Nanobody variants against a polyketide cyclase family protein

A tryptophan on a helix rich in acidic residues marks this site on the target, a Pseudomonadota protein of the polyketide cyclase / dehydrase and lipid transport family. All structures here are models, and the effects on binding are computed from them, not measured.

Target sequence: MSPRVHASHRIVVDAPVDKAFMFFTPAGEEWWVDGWKPAYVYPPDGRTESGMVFTTGEGDALTIWSLIDFDLEAHWSRYSRCTPASRTSIVDVRCVALDDSRTAVCVSYTVTALNAAGKAALKDFEGERFAAMIDDWADKIGKCRERLLAASIR

Starting nanobody: QVQLQESGGGLVQPGGSLRLSCAASGFLLIDHGMSWVRQAPGEGREWVSSITGRSGKTFYAKSVKGRFTIARDNVKNTLYLLMDSLKSDDTAVYYCAKDNGKLFDRYDSWGQGTQVTVSS

The two are predicted to dock like this:
Amino acid sequence: MSPRVHASHRIVVDAPVDKAFMFFTPAGEEWWVDGWKPAYVYPPDGRTESGMVFTTGEGDALTIWSLIDFDLEAHWSRYSRCTPASRTSIVDVRCVALDDSRTAVCVSYTVTALNAAGKAALKDFEGERFAAMIDDWADKIGKCRERLLAASIR
Amino acid sequence: QVQLQESGGGLVQPGGSLRLSCAASGFLLIDHGMSWVRQAPGEGREWVSSITGRSGKTFYAKSVKGRFTIARDNVKNTLYLLMDSLKSDDTAVYYCAKDNGKLFDRYDSWGQGTQVTVSS
């Protein structure tokens, strides 16, 4: 059996595309992800840019993130997300304006397990489970929408 | 201060029905995604169903879709799992859990669980 899964899901975010794209950065996620506490390695001030490195978690959950591609004009980003004790992932975010106030966001994960713990984590991508998680992101963003729209996310 | 308490489990014959409840305190259910997760003896935890926050969209594992219904009562701040057409494979401890928005380590609060046993 393959130690790898791919999942993709599309949501709509009630924000203009330039704003919505920034919601899916480590700085943006501080606003709407519960318990999100990135430790910025480079740049140390956490400014979002291609080549950025940050960490989340500790112990066996320690996760190293690299922002591989960050294209503000195409509204596309790619992260490497590595949890050395478990799995490594490629994360893609693609945003397309639906109109002046709404954005379609496609979130994709390709996850490769590094060991038995990582194989267990691949279950999060079975059936509707990935879709359930990403759809709930739209509700969490909506709860914070006014603050997110006013924020200067860099 | 976040607390989740499941109830409503029990012994039921195949084909029977049960309603599980999860009373929540310390937060409002409407503000967070919620899930039911079950664990059979000797197995890992298996995701069963989720409901999103304010939009209330519902999602189900293939093994329960069409038989189980997730619901919530925002006035009572209580999550439900309505289980119909129960099978022996549904025997497990059922937990409710609060979603945090992380893809991995998704649940930051769990209840103590309620046992469901389906046997003739």

Numbering runs sequentially along each chain, making that tryptophan Trp137. Each candidate mutates the working design, the best binder so far.

1. What does Leu103Asp do in CDR3? Prediction: The modelled interaction gets stronger, and this becomes the working design. Leucine lies against target Tyr109, Phe125, Phe130 and Met133, whereas aspartate forms a salt bridge with target Arg81. Binder Lys102 also gains a salt bridge to target Glu29. Charge pairing apparently outweighs the loss of hydrophobic contact and some backbone hydrogen bonds nearby.

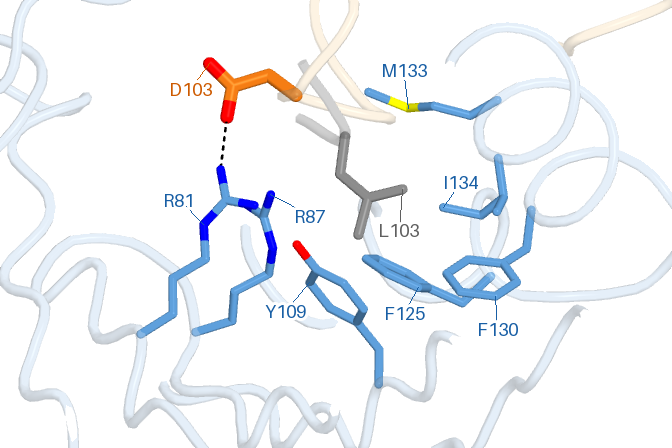
Leu103Asp, with the old side chain gray, the new one orange, and target residues including Arg81, Tyr109 and Phe125 blue. Each close-up shows one of several predicted models, with close polar atoms joined by dashes; the description keeps to bonds found in a majority of the models.

2. How does Thr52Arg + Asp99Glu + Asp103Gly fare? Prediction: It comes out far behind. Binder Arg52 pairs with target Asp136 but gives up threonine's hydrogen bond to Asp139. The other mutations remove salt bridges to target Arg129 and Arg81, and the nanobody shifts position. Any of these changes could contribute.

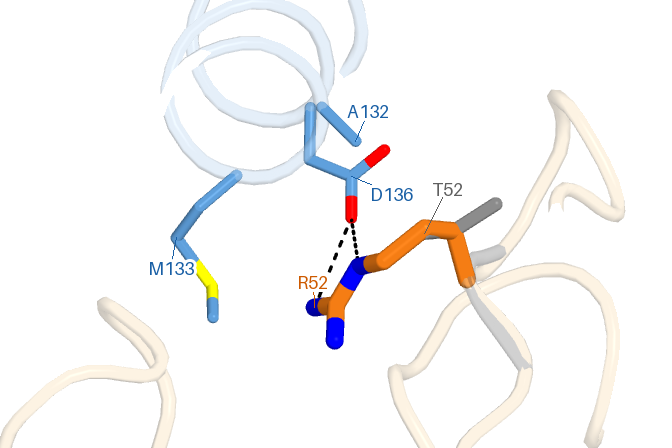
Thr52Arg near target Ala132, Met133 and Asp136, with the old binder laid onto the new pose.

3. What follows from His32Arg + Phe59Met + Phe104Tyr? Prediction: The calculation strongly disfavors it. In the working design, His32 hydrogen-bonds to target Asp34, Phe59 covers target Ala131 and Ala132, and Phe104 meets target Phe125, Phe130 and Met133. The candidate cannot be placed reliably, so its contacts offer no explanation.

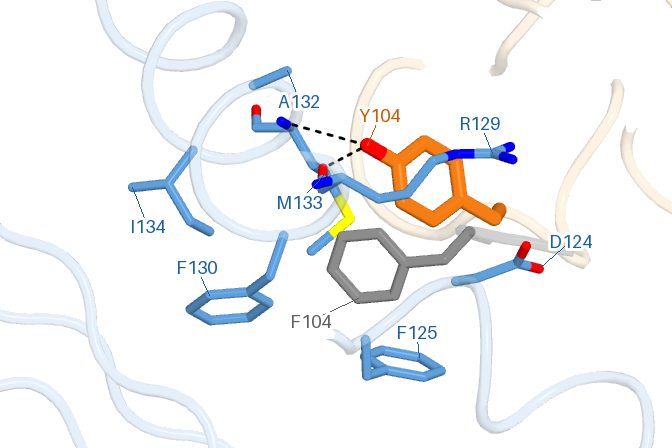
Phe104Tyr with target Phe125, Phe130 and Met133.

4. Where does Ser50Asp + Phe59Leu + Asp99Tyr land? Prediction: Far behind, again without a dependable model of the complex. The mutations remove the ring at binder position 59 and the charge that pairs position 99 with target Arg129, and put an acid where serine only grazes the target. Their effects cannot be separated.

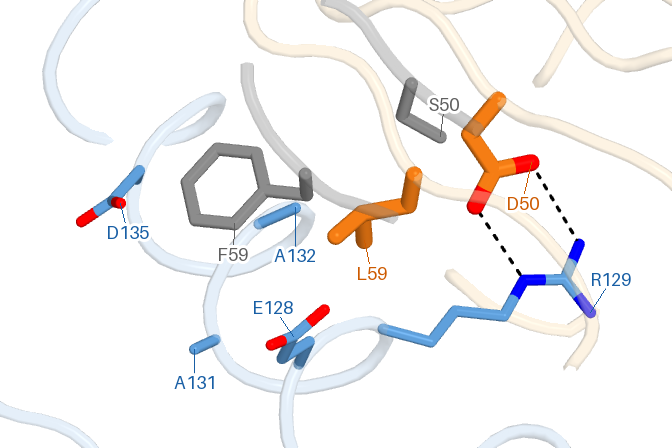
Phe59Leu and Ser50Asp with target Glu128, Arg129, Ala132 and Asp135.

5. What is the effect of Phe59Trp + Tyr107Arg? Prediction: The modelled interaction gets weaker. Tryptophan covers the same helix residues as phenylalanine, while arginine loses tyrosine's faint contact with target Arg129. CDR3 also loses contact with target Trp65 and Phe130. Either the extra bulk or the added positive charge may be responsible.

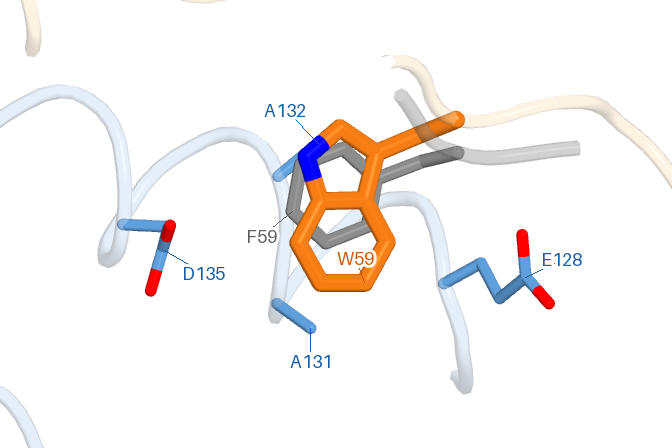
Phe59Trp beside target Glu128, Ala131, Ala132 and Asp135.

6. How does Lys102Arg compare? Prediction: It comes out about level, and lysine stays. Both side chains form a salt bridge with target Glu29 and rest against target Val33, Trp36 and Trp137. This spot seems to accept either long chain with a positive tip.

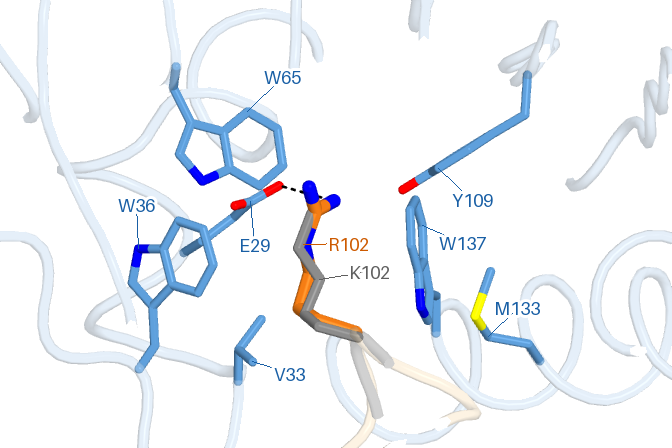
Lys102Arg among target Glu29, Val33, Trp36 and Trp137.

7. What comes of Arg54Tyr + Tyr107Glu? Prediction: The calculation favors the pair, and both are carried forward. Binder position 54 keeps its backbone hydrogen bond to target Asp139, and Glu107 finds no lasting partner. Elsewhere, binder Asp103 gains a hydrogen bond to target Tyr109, as does binder Lys102 to Trp137, while others disappear. The benefit may be indirect, through loop adjustment or overall charge.

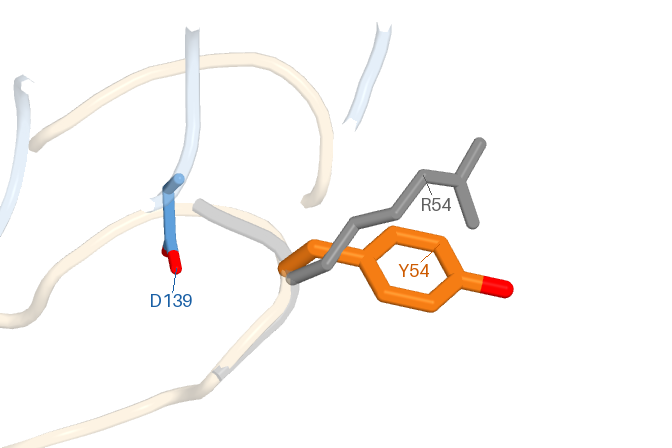
Arg54Tyr beside target Asp139.

8. What does Tyr54Arg + Gly101Thr change? Prediction: Computed binding is about the same, so neither is kept. The backbone bond from position 54 to target Asp139 persists. Where glycine only brushes target Lys140, threonine reaches target Val33 and bonds to Trp137 through its backbone. The bonds gained in candidate 7 vanish, perhaps cancelling the benefit.

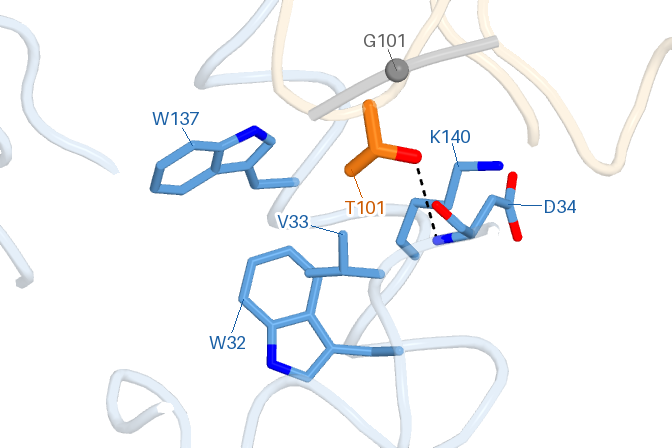
Gly101Thr with target Val33, Trp137 and Lys140.

9. How does Phe104Pro fare? Prediction: It is expected to diminish binding. Proline still meets target Asp124, Phe125 and Met133, but loses the contact with target Arg129 and the backbone hydrogen bond to Arg87. Binder Asp103 also parts from target Tyr109. A new salt bridge from binder Asp105 to target Arg87 seems insufficient to compensate in this setting.

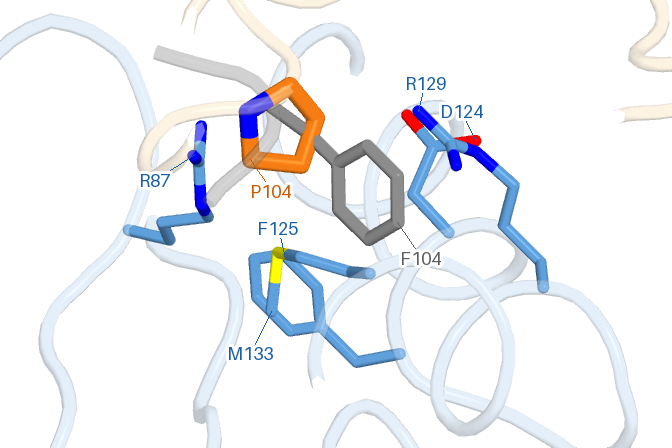
Phe104Pro with target Arg87, Phe125, Arg129 and Met133.

10. What does Gly101Thr do alone? Prediction: The modelled interaction holds about steady, and the working design stays. Threonine touches target Val33 and Lys140 and makes the backbone bond to Trp137, but the binder loses the same bonds as in candidate 8. The matching outcomes suggest that Tyr54Arg matters little there.

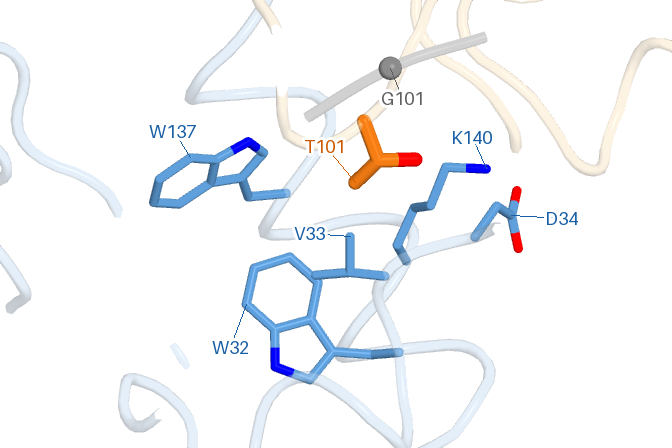
Gly101Thr near target Val33, Asp34, Trp137 and Lys140.

11. What happens with Glu107Tyr? Prediction: It comes out behind. Tyrosine gains a hydrogen bond to target Arg129, where glutamate has no stable contact, yet binder Lys102 and Asp103 lose their bonds to target Trp137 and Tyr109. This reversal isolates a contribution from Glu107, which may act through loop shape or longer-range attraction.

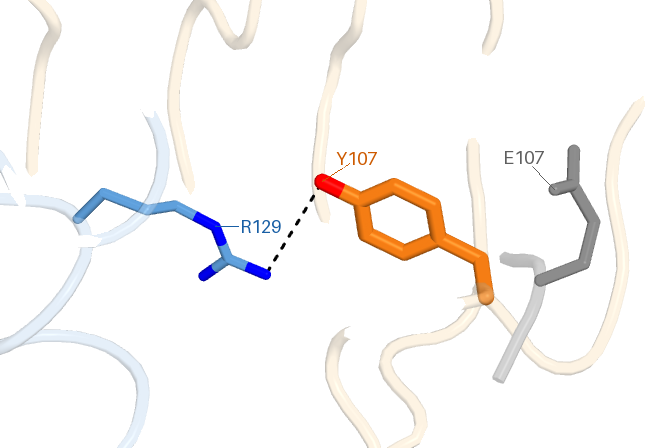
Glu107Tyr beside target Arg129.

12. Where does Asn100His + Lys102Gln + Phe104Pro land? Prediction: The modelled interaction gets much weaker. Histidine reaches target Asp136, but glutamine lacks lysine's salt bridge to target Glu29 and most of its packing, and proline has no consistent contact. CDR3 seems to lose much of its hold, though no single mutation can be blamed.

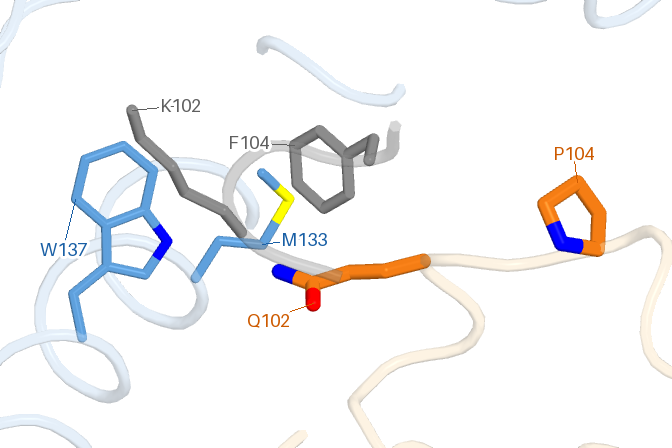
Lys102Gln and Phe104Pro near target Met133 and Trp137, with the old binder laid onto the new pose.

13. What follows from Tyr54Arg + Gly101Thr + Phe104Pro? Prediction: The combination is expected to boost binding and becomes the working design. Threonine repeats its contacts with target Val33, Trp137 and Lys140. Proline now retains phenylalanine's packing partners and swaps a backbone bond to target Arg87 for one to Arg129. Since proline alone is disfavored and the other two together are neutral, the mutations appear to cooperate, perhaps by settling CDR3 into a shape that suits proline.

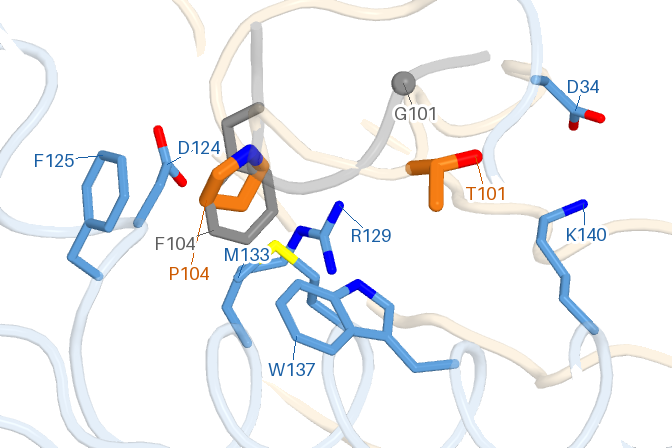
Phe104Pro and Gly101Thr with target Phe125, Arg129, Trp137 and Lys140.

14. How does Thr101Ser compare? Prediction: The calculation shows no clear preference, and threonine stays. Serine keeps the backbone bond to target Trp137 but loses the packing against target Val33 and Lys140, suggesting that threonine's methyl group adds little.

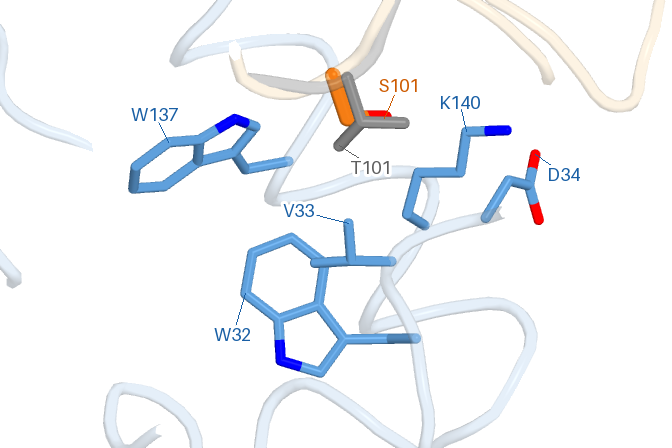
Thr101Ser with target Val33, Trp137 and Lys140.

15. What does Thr52Lys + Gly53His + Asp105Gln do? Prediction: It falls far behind. Lysine gains a salt bridge to target Asp139, but histidine loses glycine's backbone bonds to target Asp136 and Asp139, possibly through crowding. Glutamine forfeits the salt bridge to target Arg87, and binder Arg45 loses its own to target Asp124. Together these losses plausibly outweigh the gain.

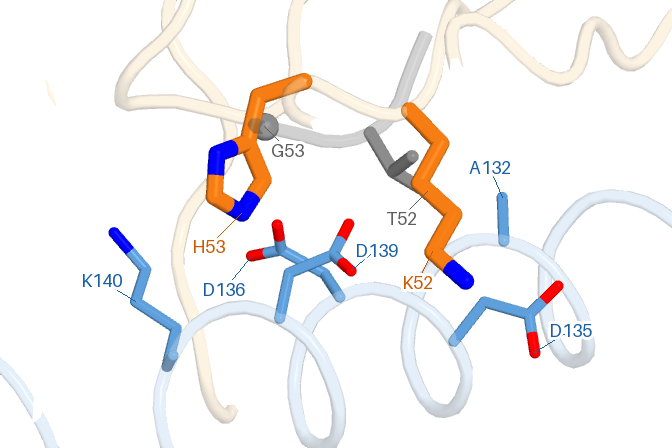
Thr52Lys and Gly53His beside target Asp135, Asp136 and Asp139.

The best design overall is candidate 13, which is confidently modelled and comes out far ahead of the start in the prediction. It carries Gly101Thr + Leu103Asp + Phe104Pro + Tyr107Glu, with position 54 back at arginine.

Final sequence: QVQLQESGGGLVQPGGSLRLSCAASGFLLIDHGMSWVRQAPGEGREWVSSITGRSGKTFYAKSVKGRFTIARDNVKNTLYLLMDSLKSDDTAVYYCAKDNTKDPDREDSWGQGTQVTVSS

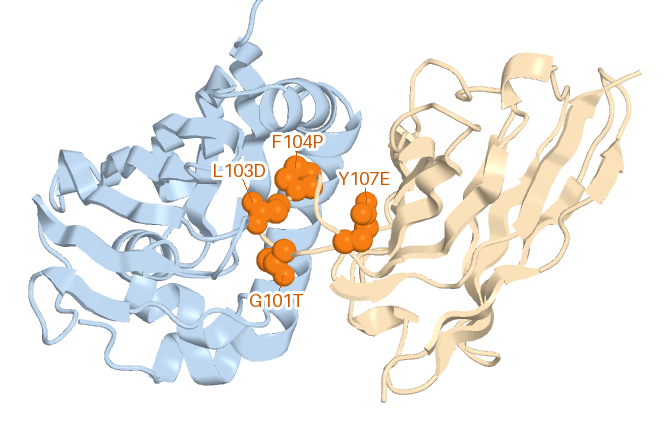
The whole final complex, with the target pale blue, the binder pale orange and the side chains that differ from the start as orange spheres.

Against the target's acidic helix, the predictions favor a close-fitting CDR2. Binder Thr52, Gly53 and Ser55 supply hydrogen bonds around target Asp136 and Asp139, binder Lys57 pairs with target Asp135, and binder Phe59 covers the neighboring alanines. Position 54 bonds through its backbone and accepts arginine or tyrosine.

In CDR3, they favor complementary charges: binder Asp99 for target Arg129, lysine or arginine at 102 for target Glu29, and binder Asp103 and Asp105 for the target's Arg81 and Arg87 patch. Glutamate is preferred to tyrosine at 107 despite lacking a direct partner. Position 104 suits a nonpolar ring against target Phe125 and Met133, with proline favored only alongside binder Arg54 and threonine or serine at 101. The calculations argue against removing the CDR3 charge pairs, enlarging positions 52 and 53, or replacing Phe59, although these warnings rest mostly on mutations made in combination.